# Designing a minibinder against a DUF1353 protein

A tryptophan sits in a loop of the target, a bacterial DUF1353 domain-containing protein, near a leucine-rich helix. This was the site for a 66-residue minibinder. All structures and binding outcomes here were computed by a predictive model, and none was measured.

Target sequence: MTPSNNWPSPREIQRNGNHPYKFKITEDYHWESGWILSEPFDSRWLSISTSGTITVKANDSGYAWDGCTPKWSLLNLWVIGTPDGHINHRTMKPYTYYASLVHDALYQYLDTVPVSKQVIDQLFLTMLGDFKPRLVYYLAVRLLGGRGVVGR

Starting binder: QERDFILKTLKELLKLVKKGDDFSYSQLEVLFEAIKEYAKKHHMDDDTKEVAEELMKEFKKLKKEQ

Folding the sequences together gives this model.
């Protein structure tokens, strides 16, 4: 798990100016899910190998997300910036930062990825690690419907 | 099966909140809003509704203490 997972440098993550999404990665982000697929999944912004390596692709333009809506301010509070200022000292990002990145990318392809919403939401919980209030964030995504996000 | 999973997780969260674990008002507010949006689109069985209502009572206690 840990040798195959990758944490971008804090300086490589920037606010995305006037773009509707607040944050952008500029390098591909990889996560080892442990999923086994009969064939790989590949798309513009996301790929999953048969051994479960999930890649959020930055492409030339960077991948942007913010975990927005239906309650923009509330989702912002728990996905990117926690109101309690809980920073993961291992990554120097909010505890939800990388979990929400991968979750947003998977949700963009919810209709076509070969895994269910339930499995995707369970991955979100796993990626929250030992974040104490993780069950609150997990239930929020379980209860919310899927959302499509177009283009980056 | 999804409903059973949601119910189990709500029960676990309720247990932790009642133990006085460190949940902030803002974190529980996020969950409260998510439950409201879910209930607009889905019928909740009686067991799940009861646990969600009890969790909302704990949310209101935290709101008053703030």
């Amino acid at each position: 798990m840990t040798p195959s997972n990758n944490w971008p440098s804090p300086r490589e993550i920037q606010r995305n100016g006037n773009h509707p999404y607040k944050f952008k990665i500029t390098e591909d982000y990889h996560w080892e899910s442990g999923w086994i697929l009969s064939e790989p999944f590949d798309s513009r912004w996301l790929s999953i190998s048969t051994s479960g390596t999930i890649t959020v692709k930055a492409n030339d333009s960077g991948y942007a997300w913010d975990g927005c809506t239906p309650k923009w301010s509330l989702l912002n509070l728990w996905v990117i910036g926690t109101p309690d200022g809980h920073i993961n000292h291992r990554t120097m990002k909010p505890y939800t930062y990388y979990a929400s990145l991968v979750h947003d990318a998977l949700y963009q392809y919810l209709d076509t990825v070969p895994v269910s919403k339930q499995v995707i939401d369970q991955l979100f919980l796993t990626m929250l690690g030992d974040f104490k209030p993780r069950l609150v964030y997990y239930l929020a995504v379980r209860l919310l419907g899927g959302r499509g996000v177009v283009g980056r | 099966q999804e409903r059973d999973f949601i119910l189990k997780t709500l029960k676990e969260l309720l247990k932790l909140v009642k133990k006085g674990d460190d949940f902030s008002y803002s974190q529980l507010e996020v969950l409260f809003e998510a439950i409201k949006e879910y209930a607009k689109k889905h019928h909740m069985d009686d067991d799940t509704k009861e646990v969600a209502e009890e969790l909302m009572k704990e949310f209101k206690k935290l709101k008053k203490e703030q």

The starting design could not be placed reliably on the target. Each trial changed two binder residues in the baseline, the best design up to that point.

## Trial 1: Phe5 to Tyr, Leu31 to Ile

By the model's reckoning, this variant bound about as well as the baseline. The conservative changes, in helices 1 and 2 respectively, left the pose uncertain and were not kept.

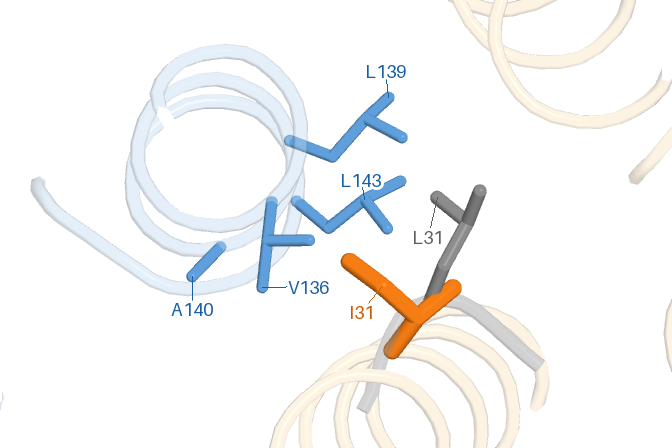
Leu31 to Ile near target Val136, Leu139, Ala140 and Leu143, with the old side chain gray, the new one orange and target residues blue. These views use one predicted model apiece and draw its polar contacts as dashes; the text counts only contacts that most of the models share.

## Trial 2: Gln27 to Tyr, Leu28 to Glu

Once these helix 2 changes were introduced, predicted binding was neither tighter nor weaker. Tyr27 lay against target Pro83, Pro133, Val136 and Tyr137, while Glu28 found no lasting partner. The baseline stayed.

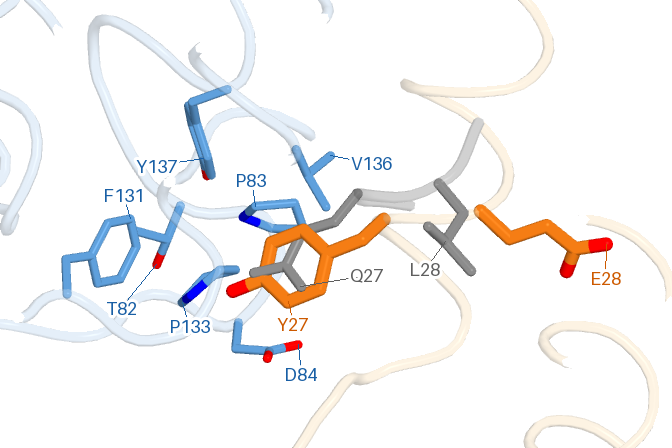
Gln27 to Tyr and Leu28 to Glu, with target Pro83, Pro133, Val136 and Tyr137.

## Trial 3: Phe23 to Ala, Leu31 to Glu

Following these changes, the binder was expected to bind less tightly, and both were dropped. Each removed a large hydrophobic side chain, from the first loop and helix 2 respectively, but the pose was too uncertain to explain the loss.

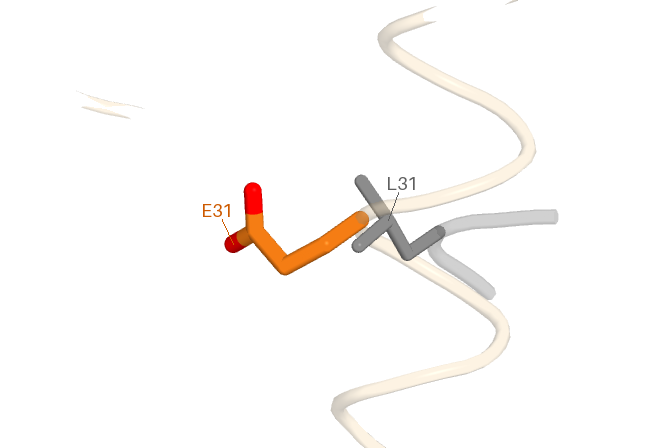
Leu31 to Glu, with the old binder overlaid on the new pose and no target residue close enough to draw.

## Trial 4: Leu16 to Glu, Asp21 to Glu

The model judged this variant a stronger binder, and it became the baseline. The binder now had a defined pose. Glu16, in helix 1, grazed target Lys132 and Leu135, and Glu21, in the loop, formed a salt bridge with Lys132. Glutamate's longer reach may have helped at position 21, though neither change was tested alone.

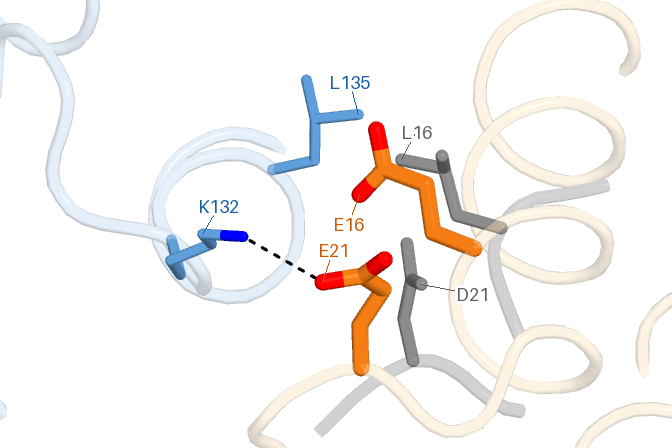
Leu16 to Glu and Asp21 to Glu beside target Lys132 and Leu135.

## Trial 5: Gln27 to Lys, Ala34 to Val

With these helix 2 changes in place, predicted binding became far weaker, and the baseline stood. Gln27 had rested on target Pro133, and Ala34 on Ala140, Leu143 and Leu144. The variant had no dependable pose, which left the cause unclear.

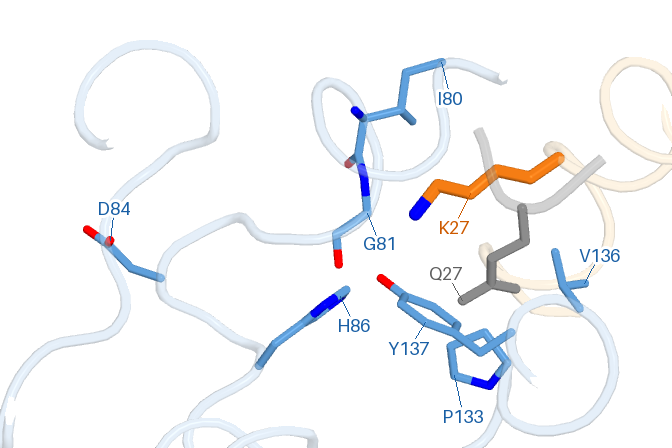
Gln27 to Lys near target His86, Pro133, Val136 and Tyr137.

## Trial 6: Glu37 to Asn, Lys40 to Leu

After this helix 2 pair, the binder was predicted to hold less tightly, so it was discarded. Glu37 had touched target Leu144 and formed a salt bridge with Lys71, whereas Lys40 had no regular partner. The pose became uncertain again, possibly because neutral Asn could not replace the bridge.

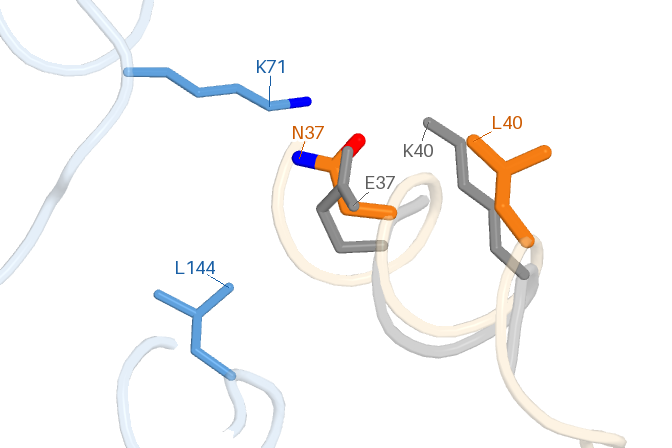
Glu37 to Asn and Lys40 to Leu, with target Lys71 and Leu144.

## Trial 7: Leu13 to Ile, Ser26 to Phe

By the model's estimate, this variant was a stronger binder, and it became the baseline. In helix 1, Ile13 kept leucine's contact with target Val136 and added Leu135. In helix 2, Ser26 had only brushed target Leu77, Pro83 and Asp84, while Phe26 settled against Trp78 and Pro83, rings that suit an aromatic partner. Binder Phe5 also gained target Leu139 and Arg142. Broader nonpolar contact probably contributed.

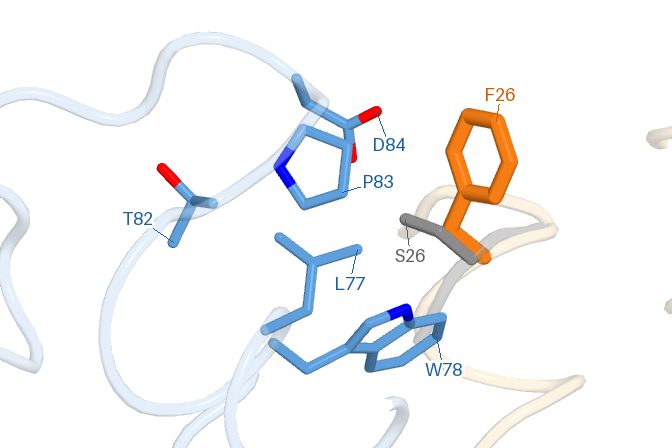
Ser26 to Phe among target Leu77, Trp78, Pro83 and Asp84.

## Trial 8: Glu12 to Arg, Leu28 to Ile

Once these changes were made, the design became a weaker binder in the model and was set aside. Arg12, in helix 1, kept glutamate's contact with target Leu135 but brought a positive charge near Arg134, suggesting repulsion. Position 28 had no stable contact before or after.

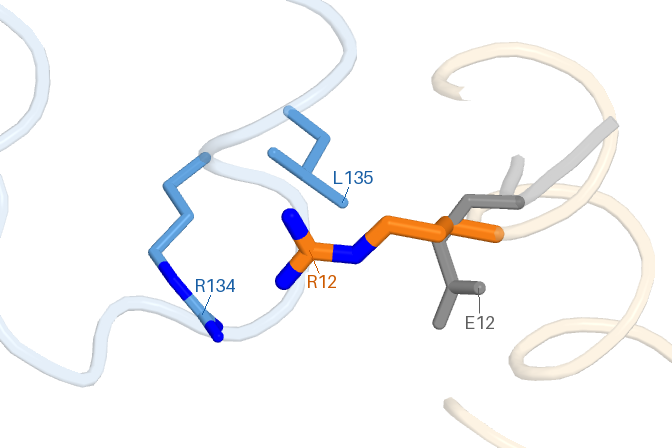
Glu12 to Arg beside target Arg134 and Leu135.

## Trial 9: Val30 to Phe, Ala34 to Ile

Following these helix 2 changes, tighter binding was predicted, and both were carried forward. Val30 had touched target Leu74 and Trp78; Phe30 spanned Trp78, Val136 and Tyr137. Ile34 added target Val136 to alanine's contacts with Ala140 and Leu144.

The larger side chains seemed to fill the hydrophobic surface better. The gain came despite binder Glu2 losing its salt bridge to target Arg142, Leu10 losing Leu139, and Phe23 losing Val136.

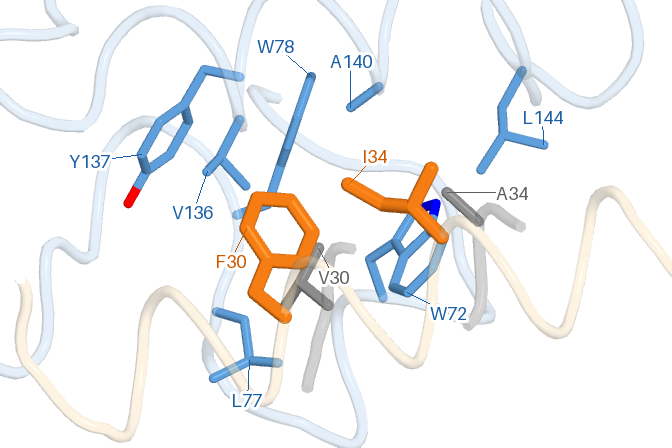
Val30 to Phe and Ala34 to Ile, with target Trp78, Val136, Tyr137, Ala140 and Leu144.

## Trial 10: Phe30 to Met, Glu33 to Tyr

The model rated this variant about equal to the baseline, which was retained. In helix 2, Met30 kept target Val136 and Tyr137 but lost Trp78. Tyr33 leaned on target Leu74, where Glu33 had only skimmed Leu75. The two effects may have offset each other.

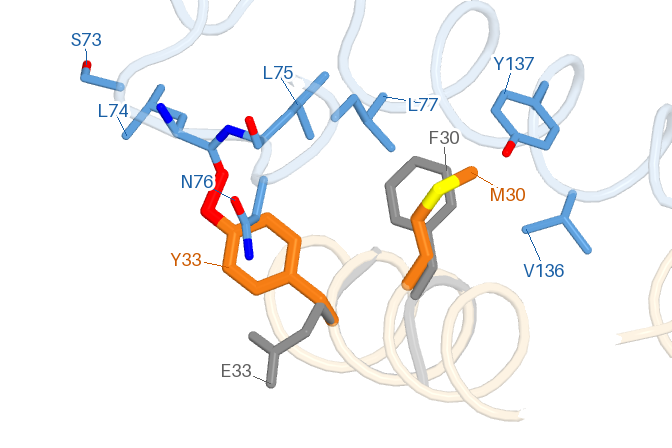
Phe30 to Met and Glu33 to Tyr near target Leu74, Leu75, Val136 and Tyr137.

## Trial 11: Phe5 to Ile, Glu37 to Trp

With this pair introduced, computed binding weakened, and neither change was kept. Phe5 had covered target Tyr138, Leu139 and Arg142; Ile5 met Gln118 instead. Trp37 reached target Leu75, Leu143 and Leu144 but gave up Trp72 and the Lys71 salt bridge. Binder Phe30 also lost target Trp78, and Ile34 lost Leu144. New salt bridges from binder Glu2 and Glu16 apparently did not compensate.

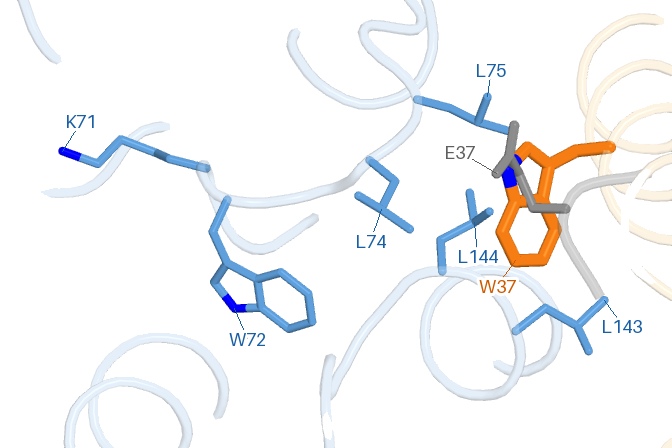
Glu37 to Trp among target Lys71, Trp72, Leu75, Leu143 and Leu144.

## Trial 12: Phe5 to Asp, Ile34 to Met

After these changes, the binder was expected to bind far less tightly, and the baseline held. Asp5 made a hydrogen bond to target Tyr138 and a salt bridge with Arg142, but lost Leu139. Met34 traded target Val136 for Leu139. Despite gains elsewhere, binder Phe30 lost target Tyr137 and Leu31 lost Val136, hinting that central nonpolar contacts mattered more than new polar ones.

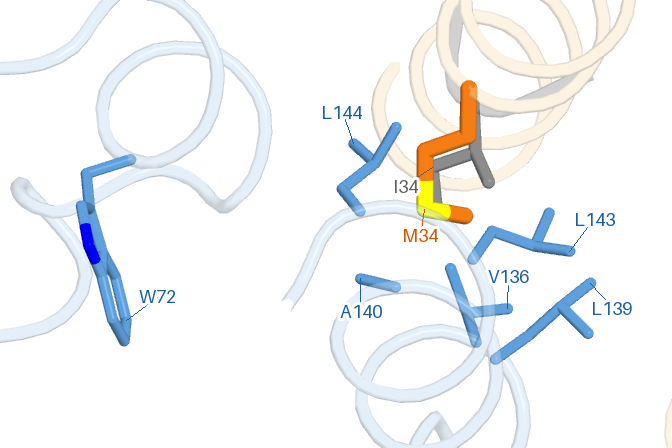
Ile34 to Met, with target Val136, Leu139, Ala140 and Leu144.

## Trial 13: Glu12 to Phe, Ser24 to Gln

In the model's view, this variant was a weaker binder, and it was dropped. Phe12 met target Leu135 more fully than glutamate had, while Gln24, in the loop, lost serine's faint touch on Asp84. Binder Ile13 lost target Val136 and Phe30 lost Trp78, which may have outweighed the local gain.

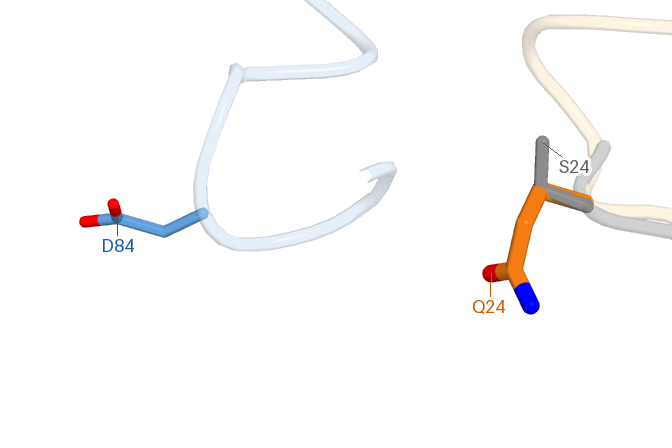
Ser24 to Gln beside target Asp84.

## Trial 14: Phe5 to Leu, Tyr38 to Phe

Once these changes were introduced, predicted binding fell sharply, and the baseline remained. Leu5 kept target Arg142 but lost Tyr138 and Leu139. In helix 2, Phe38 touched target Leu143 as tyrosine had. Binder Glu2 regained its Arg142 salt bridge. Losing the ring at position 5 was a plausible cause, though the missing hydroxyl at 38 could also have mattered.

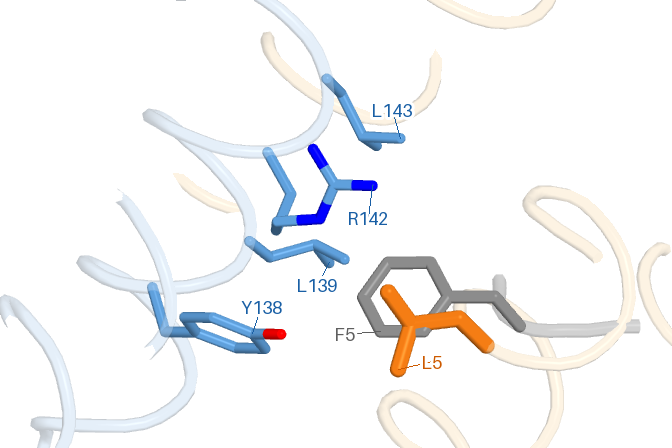
Phe5 to Leu, with target Tyr138, Leu139, Arg142 and Leu143.

## Trial 15: Lys41 to Arg, Phe59 to Tyr

Following these changes, the binder was predicted to bind more tightly and became the baseline. In helix 2, Lys41 had lacked a consistent partner, and Arg41 sat near the like-charged target Arg147. Position 59, in helix 3, made no lasting contact either way. Binder Gln27 gained target Tyr137, but the contacts did not readily explain the improvement.

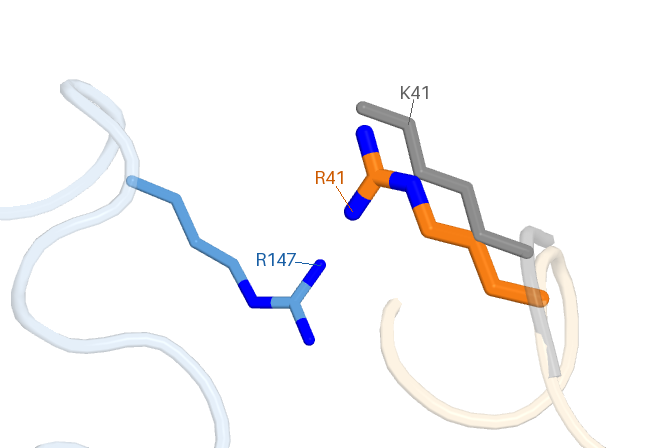
Lys41 to Arg near target Arg147.

## Trial 16: Phe23 to Pro, Phe26 to Gln

By the model's reckoning, this variant was a far weaker binder, and it was not kept. Phe23 had covered target Lys132 and Pro133, whereas Pro23 touched Val136. Gln26 met target Gly81 in place of Pro83. Binder Phe30 gained target Leu77, but Gln27 lost Tyr137. Removing two rings from the target's prolines probably cost nonpolar contact, and the new proline may also have reshaped the loop.

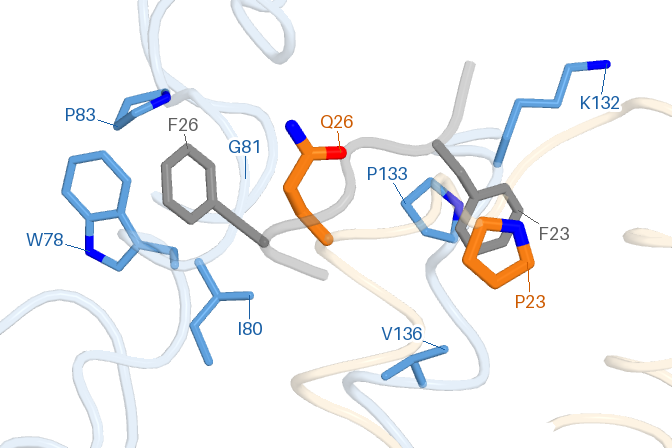
Phe23 to Pro and Phe26 to Gln, with target Gly81, Pro83, Lys132, Pro133 and Val136.

## The final design

The best design came from trial 15 and carried the changes of trials 4, 7, 9 and 15. It was predicted to bind far better than the start, with a confidently modelled interface.

Final binder: QERDFILKTLKEILKEVKKGEDFSYFQLEFLFEIIKEYAKRHHMDDDTKEVAEELMKEYKKLKKEQ

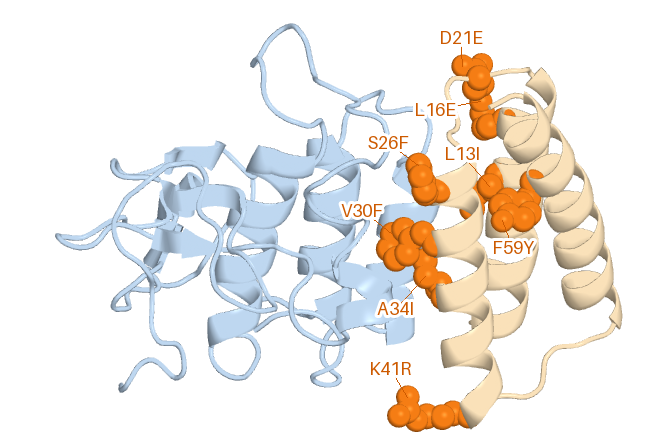
The final complex, with the target pale blue, the binder pale orange and side chains that differ from the start as orange spheres.

## What this target wants

The predictions favored broad hydrophobic coverage of the target helix from Leu135 to Leu144 and of the nearby loop. Binder Phe30 lay at the center, touching target Leu75, Trp78, Val136, Tyr137 and Ala140. Aliphatic side chains at binder positions 13, 31 and 34 covered the helix, with Ile6, Thr9 and Tyr38 extending the patch. Aromatic rings were favored at position 5, against target Tyr138, Leu139 and Arg142, and at 23 and 26, against Pro133 and Pro83.

At the rim, the model favored binder Glu21 paired with target Lys132, and Gln27 hydrogen-bonded to His86. Glutamate also looked worth keeping at binder positions 12 and 37, although the final pose lacked the Lys71 salt bridge.

The predictions argued against removing those rings, placing a positive charge near target Arg134, or gaining peripheral contacts at the expense of central ones. Because every change came in a pair, these preferences for individual positions remained inferences.